The binder covered a broad surface of a bacterial 1-acyl-sn-glycerol-3-phosphate acyltransferase, taking in hydrophobic helices, the edge of a β-sheet and several loops bearing basic residues. Its own fold consisted of two helices joined by a partly acidic loop.

Target sequence: MKKICIALVKLFGWKYDVPHPHGSRPEIEHAVYIMAPHTSVWDFLLGVTCLWVLKVNYGVFIKKEFFNFFTRRVLIHYGGVPIDRGNRKNHMVEQAVKLYNENERQVIVITPEGTRKPVKRWKRGFYEIATQANVPIVLTYGDYKKKIMGVGPTFYPTGDFDADMVKIKEYYKQFTARHPEKYIKD

Starting binder: SKEKLMKVIIIAILLAPVSIPTVIFSAMVVPGDDDDEPSPEETFKQMSEDFKEMSEDNMKLINRLLKQV

In silico complex, binder last:
Amino acid sequence: MKKICIALVKLFGWKYDVPHPHGSRPEIEHAVYIMAPHTSVWDFLLGVTCLWVLKVNYGVFIKKEFFNFFTRRVLIHYGGVPIDRGNRKNHMVEQAVKLYNENERQVIVITPEGTRKPVKRWKRGFYEIATQANVPIVLTYGDYKKKIMGVGPTFYPTGDFDADMVKIKEYYKQFTARHPEKYIKD
Amino acid sequence: SKEKLMKVIIIAILLAPVSIPTVIFSAMVVPGDDDDEPSPEETFKQMSEDFKEMSEDNMKLINRLLKQV
Repeated sequence: MKKICIALVKLFGWKYDVPHPHGSRPEIEHAVYIMAPHTSVWDFLLGVTCLWVLKVNYGVFIKKEFFNFFTRRVLIHYGGVPIDRGNRKNHMVEQAVKLYNENERQVIVITPEGTRKPVKRWKRGFYEIATQANVPIVLTYGDYKKKIMGVGPTFYPTGDFDADMVKIKEYYKQFTARHPEKYIKD
Repeated sequence: SKEKLMKVIIIAILLAPVSIPTVIFSAMVVPGDDDDEPSPEETFKQMSEDFKEMSEDNMKLINRLLKQV
């Protein structure tokens, strides 16, 4: 399945801009990955195939209620990580930090916009995870104009979310979303 | 030509199974604000809408390719 998905994406003219697996950028194997711009369901196919080419130990948070006898195997195969929402606001962040502390190689992938509709403010959870787990943020991107999916720079949080977000959003201004009208660059 | 038609049929067959990993990722929980977190039922509805959107995009593509045959 994974090889078929990668082949189909390449057939449609896409290229991957990724470092060699286990190569010169060791920090990307233990980091929070964010993916933007995000305006289309197809962004998920492009993004996940990029992760398969990169060969990192990635996880994607999915509500634990979706993991049952019939679905568990498929969800885990594609990188699904069951998450318990709990009764407290920071419970998901605590679960994420535990994963980074328990594993020397851990990637969690997040689309911080939270929606494929226009949004001015990205969700903050990726930043809380990175700062509390003391791991960097890898800026992954998709560019529908150039048809490139890639692993961009590694960003190290300073502790000032608002200032850091300005820098992160500036990096993403260069990319064309599939539906550019749904992506707020500022 | 029959060769072009066969290529379109092969593409159509390959497009269906790629929906599975795509929609699984669309069920991603984005950490941030528990007050805004969708219920499991709302998440399943969104996954169904994503499948529909992908199917419509695939059908439009297939139809465009068939007109060139």

All structures and effects on binding described here came from computation rather than experiment. Each variant introduced mutations into the baseline, the best binder so far, and was compared with it.

## Pro17Ile

Pro17, in the binder's first helix, lay against target Met1. With Pro17Ile, predicted binding was greatly improved, and this variant became the baseline. Isoleucine touched the same methionine, and small gains and losses elsewhere offered no clear explanation. Because proline lacks a backbone NH, replacing it may have steadied the helix.

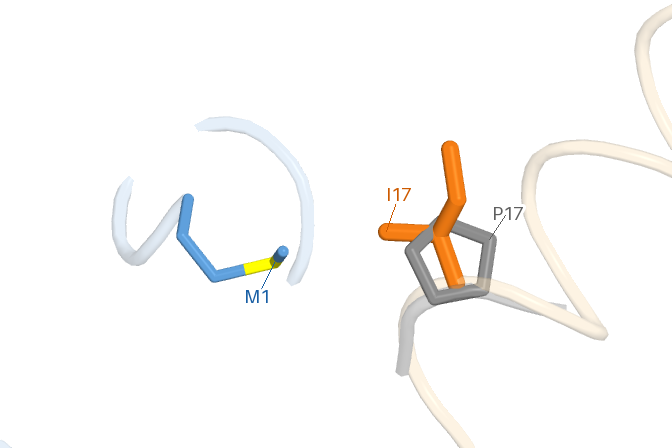
Pro17Ile beside Met1, with the old side chain in gray, the new one in orange and target residues in blue. Each close-up shows one of several predicted models, with close polar atoms joined by dashes; the description keeps to bonds found in a majority of the models.

## Val29Gln and Glu53Ala

Loop residue Val29 made a backbone hydrogen bond to target Phe61 and also contacted Ile62, Lys63, Ile83 and Met92. Glu53, in the second helix, only grazed target Ser40, Val41, Arg178 and His179. Combining Val29Gln with Glu53Ala reduced predicted binding. Glutamine added a hydrogen bond to Lys63 but lost Met92, while alanine made no stable contact. Either a polar group in greasy surroundings or the missing acid could have been responsible.

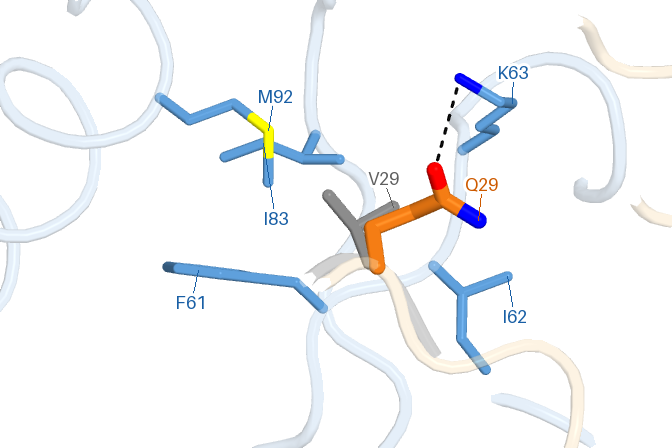
Val29Gln with target Phe61, Ile62, Lys63, Ile83 and Met92.

## Gly32Phe and Pro38Ala

In the loop, Gly32 brushed target Lys123 and Gly125, and the backbone of Pro38 hydrogen-bonded to target Lys63. The Gly32Phe, Pro38Ala variant was predicted to bind better and became the baseline.

Ala38 had no lasting contact, but Phe32 settled among target Phe61, Met92, Val93, Ile110, Gly125 and Ile129. The pose also shifted, bringing binder Ile11, Leu14 and Leu15 onto target Leu11, Ile4 and Leu8, respectively. Filling the hydrophobic pocket plausibly helped, although this pair could not separate the two mutations.

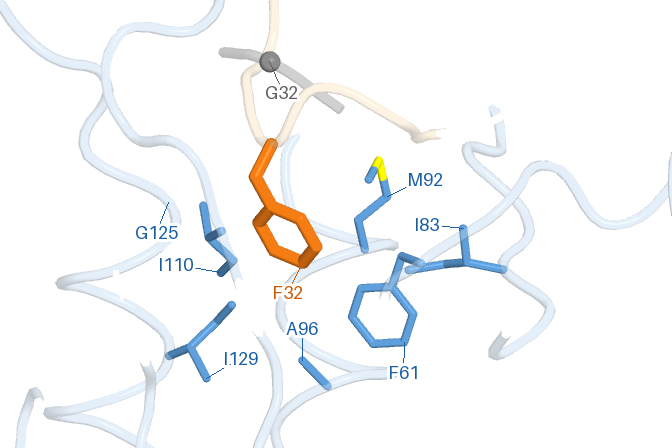
Gly32Phe with target Phe61, Met92, Ile110, Gly125 and Ile129, the old binder overlaid on the new pose.

## Phe32Gly and Leu61Val

Phe32Gly removed the ring from that pocket, and Leu61Val shortened a second-helix residue resting on target Leu11 and Phe12. By the model, this variant was less likely to bind. Glycine merely skimmed Lys123 and Gly125, and valine reached only Phe12, so lost hydrophobic packing at either site may have contributed.

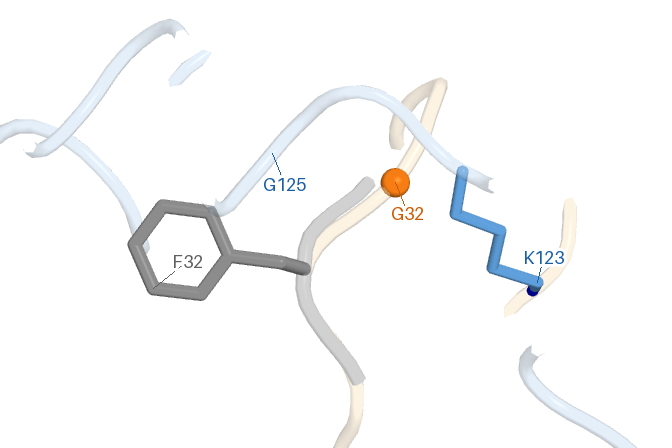
Phe32Gly near target Lys123 and Gly125, the old binder overlaid on the new pose.

## Ile11Gln and Glu53Tyr

Ile11 leaned on target Leu11. In this pose, Glu53 hydrogen-bonded to target Ser40 and His179, touched Trp42 and formed a salt bridge with Arg178. Ile11Gln with Glu53Tyr was predicted to bind far worse. Glutamine still met Leu11, but tyrosine retained only His179. The broken polar network was a likely cause, though weaker first-helix packing on target Ile4 and Leu8 may have added to it.

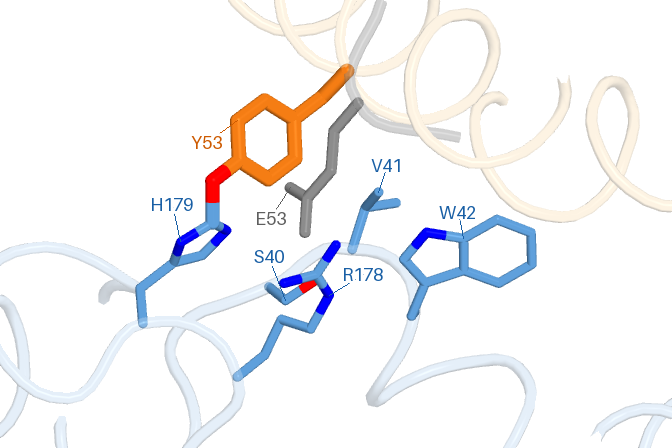
Glu53Tyr with target Ser40, Trp42, Arg178 and His179.

## Asp57Tyr

One helical turn further on, Asp57 hydrogen-bonded to target Trp42 and paired with Arg178. Predicted binding was sharply reduced by Asp57Tyr. Tyrosine lay against Phe12, Trp42 and Arg178 and hydrogen-bonded to target Trp14, but these contacts apparently could not replace the salt bridge and the bond to Trp42.

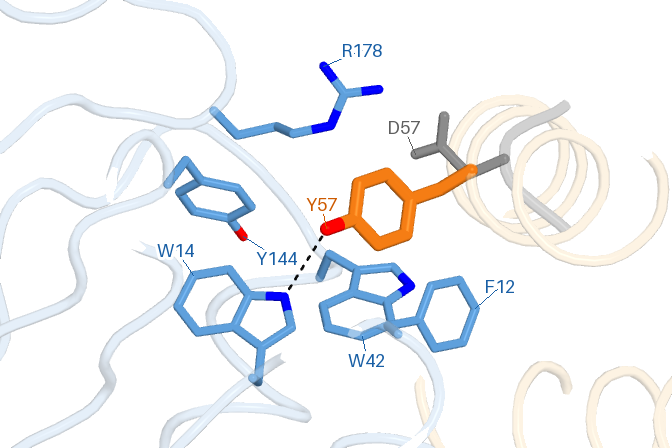
Asp57Tyr with target Phe12, Trp14, Trp42 and Arg178.

## Ser19Thr

Ser19, in the first helix, had no persistent target contact. Ser19Thr left predicted binding essentially unchanged, and the baseline was kept. Threonine likewise stayed clear of the target, as might be expected for a conservative change outside the interface.

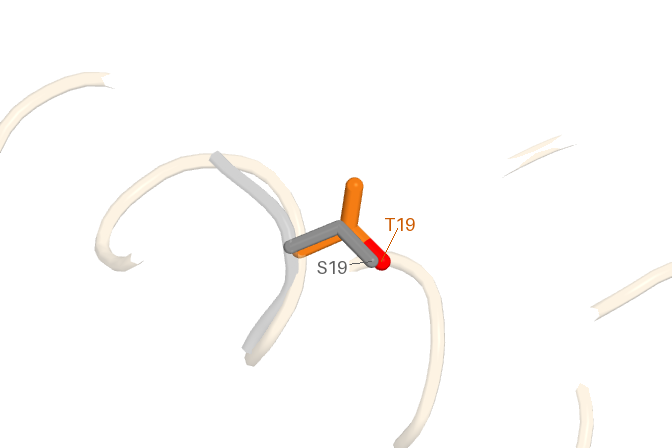
Ser19Thr, with no target residue close enough to be drawn.

## Phe32Gly

Here Phe32Gly alone took away the side chain lying between target Phe61, Met92, Ile110 and their neighbours. The variant was much less likely to bind, by the model. Glycine barely reached Gly125, the pose moved, and binder Ile11, Leu14 and Leu15 lost their hold on the target's N-terminal helix. This isolated the value of Phe32, which seemed to anchor the whole pose. Why the earlier reversion with Leu61Val cost less was unclear.

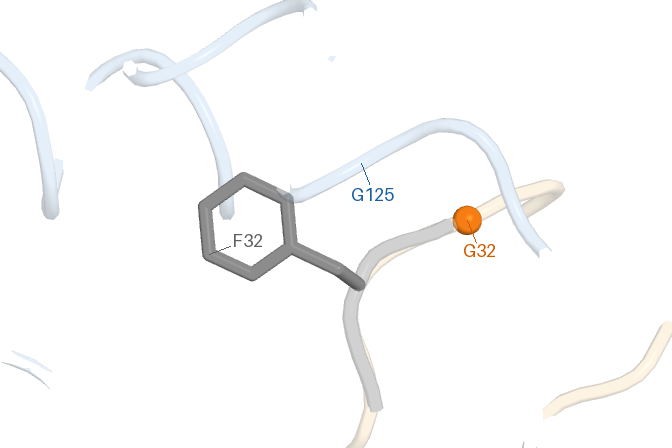
Phe32Gly near target Gly125, the old binder overlaid on the new pose.

## Phe32Met and Asp35Glu

Phe32Met altered the same pocket residue, while Asp35Glu lengthened a loop residue with a salt bridge to target Lys123 and a backbone hydrogen bond to Arg85. Predicted binding was about the same, so neither mutation was adopted. Methionine kept every pocket contact except Val93, suggesting that a flexible hydrophobic chain could stand in for the ring. Glutamate preserved the backbone bond but not the salt bridge.

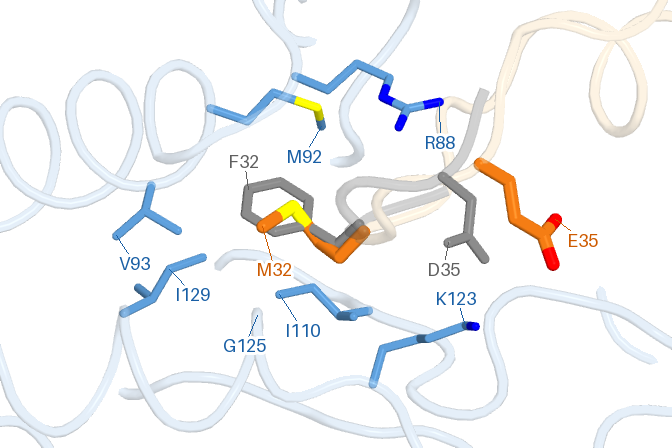
Phe32Met and Asp35Glu with target Met92, Val93, Ile110, Lys123 and Ile129.

## Asn58Tyr

Asn58, in the second helix, made only glancing contact with target Phe12 and Trp42. The Asn58Tyr variant was predicted to bind much worse. Tyrosine scarcely touched Trp42, and a backbone hydrogen bond between binder Met28 and target Lys63 disappeared. These modest changes did not explain so large an effect.

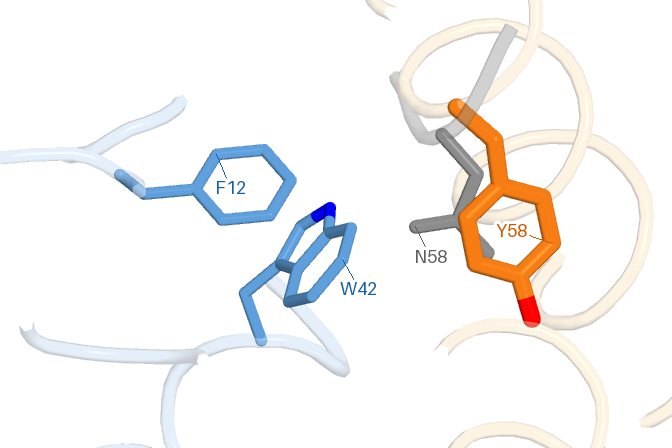
Asn58Tyr near target Phe12 and Trp42.

## Asp35Trp and Leu65Ala

Asp35Trp replaced the acid that engaged target Arg85 and Lys123, and Leu65Ala trimmed a second-helix residue just within reach of target Leu11. Together they greatly reduced predicted binding. Tryptophan gave up both polar interactions and rested on target Lys89 and Met92, while alanine had no stable partner. The bulky ring may have disturbed the loop, but a cost from Leu65Ala could not be excluded.

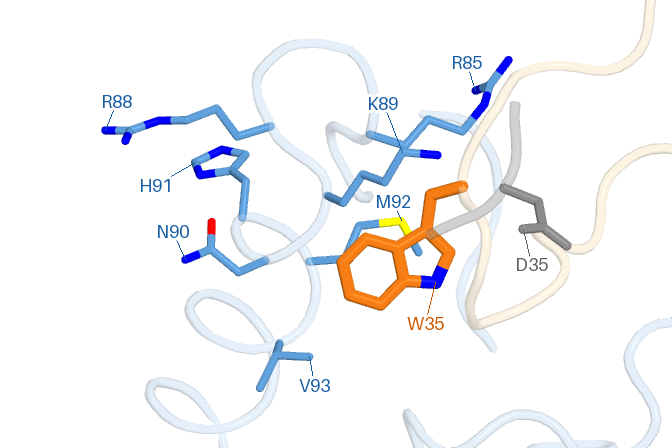
Asp35Trp with target Arg85, Lys89 and Met92, the old binder overlaid on the new pose.

## Val29Asp and Leu61Trp

Since the change of pose, Val29 had sat on target Phe44 and Val60, and Leu61 lay on target Leu11 and Phe12. By the model, Val29Asp with Leu61Trp was far less likely to bind. Aspartate left Val60, hydrogen-bonded to target His38 and Thr111, and paired with Arg116. Tryptophan exchanged Leu11 for Trp42, and several first-helix contacts were lost. The cost of burying a charge, or of accommodating the larger ring, may have outweighed the new bonds.

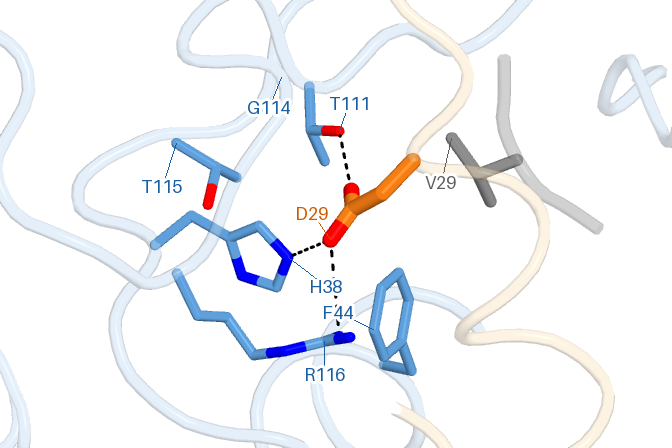
Val29Asp with target His38, Phe44, Thr111 and Arg116, the old binder overlaid on the new pose.

## Asp35Glu

Asp35Glu was next made alone, at the loop position contacting target Arg85 and Lys123. Predicted binding was effectively unchanged, and the baseline stood. This time glutamate maintained both the backbone bond and the salt bridge, suggesting that the site accepted either acid.

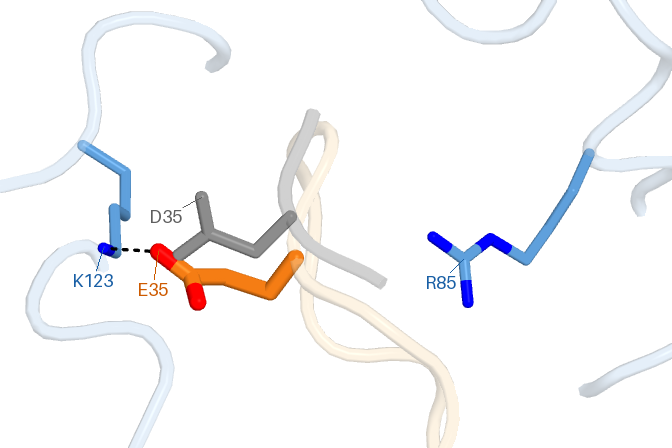
Asp35Glu with target Arg85 and Lys123.

## Phe32Leu

Phe32Leu put a branched aliphatic side chain in place of the ring in the Phe61 pocket of the target. The variant was predicted to bind about as well as the baseline, which was retained. Like methionine, leucine reached Phe61, Met92, Ile110, Gly125 and Ile129 but not Val93. Hydrophobic bulk thus seemed to matter more than aromaticity.

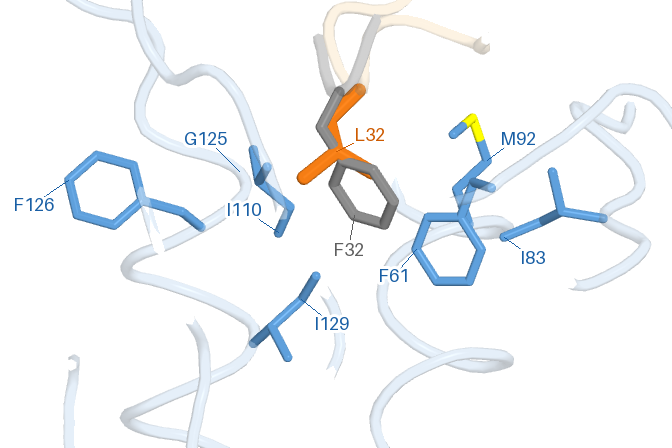
Phe32Leu with target Phe61, Met92, Ile110, Gly125 and Ile129.

## Asp34Tyr and Asn58Ile

Loop residue Asp34 lay against target Lys89, while Asn58 was at the fringe of target Phe12 and Trp42. With Asp34Tyr and Asn58Ile, predicted binding was reduced. Tyrosine only brushed Arg85 and Lys89, whereas isoleucine made firmer contact with Trp42. Removing an acid near basic residues may have hurt, but so might replacing Asn58, given the earlier result there.

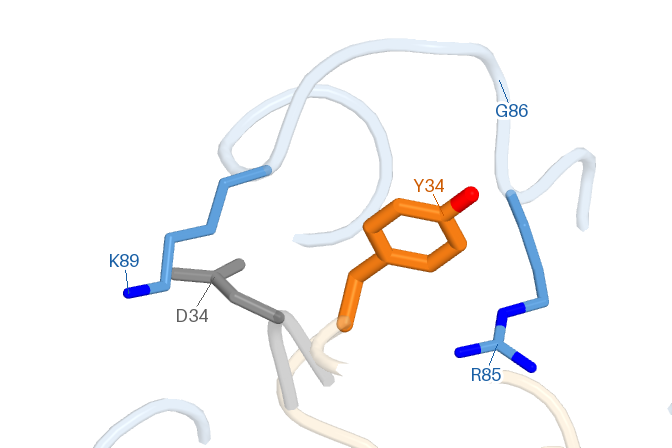
Asp34Tyr near target Arg85, Gly86 and Lys89.

## Asp57Ser

Asp57Ser substituted a small neutral residue for the acid bridging target Trp42 and Arg178. This variant was predicted to bind worse. Serine hydrogen-bonded to both residues but could not form a salt bridge. Since tyrosine had also lost ground here, the negative charge itself probably mattered.

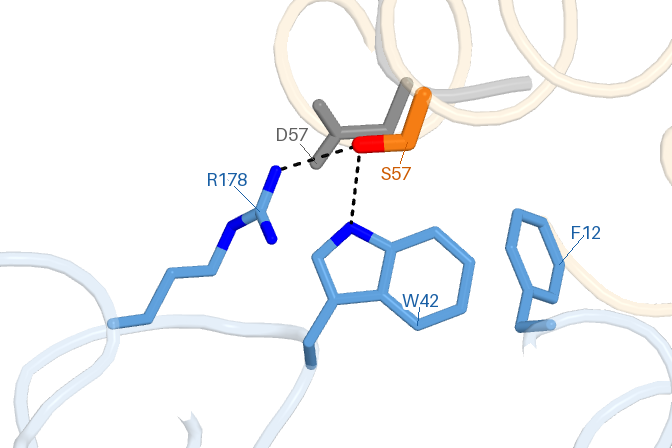
Asp57Ser with target Phe12, Trp42 and Arg178.

## What the predictions favored

The best design carried Pro17Ile, Gly32Phe and Pro38Ala. It had a confidently modelled interface and was predicted to bind far better than the starting binder.

Final binder: SKEKLMKVIIIAILLAIVSIPTVIFSAMVVPFDDDDEASPEETFKQMSEDFKEMSEDNMKLINRLLKQV

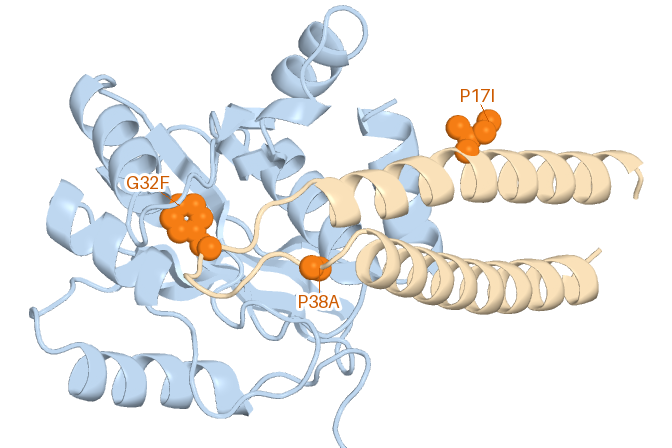
The final complex, with the target in pale blue, the binder in pale orange and the mutated side chains as orange spheres.

The predictions favored a first helix with isoleucine rather than proline at position 17, and with a hydrophobic face in which Ile11, Leu14, Leu15, Val18 and Phe25 covered the target's N-terminal helix, Phe44 and Leu45. In the loop, binder Met28 and Val30 made backbone bonds to target Lys63 and Phe61. Position 32 needed a sizeable hydrophobic side chain for the pocket around target Met92, Ile110 and Ile129, with phenylalanine, leucine and methionine performing similarly.

Acids suited the target's basic residues: aspartate or glutamate at position 35 for Lys123, and Glu53 and especially Asp57 for Arg178. Binder Glu37 and Asp50 also paired with target Lys63 and Arg116, although neither was varied.

The clearest changes to avoid were glycine at 32, loss of the charge at 57 and tyrosine at 58. Polar residues at 11 or 29, aromatic replacements for the acids at 34, 35 or 53, and resizing Leu61 or Leu65 were also disfavored, though only in paired mutations.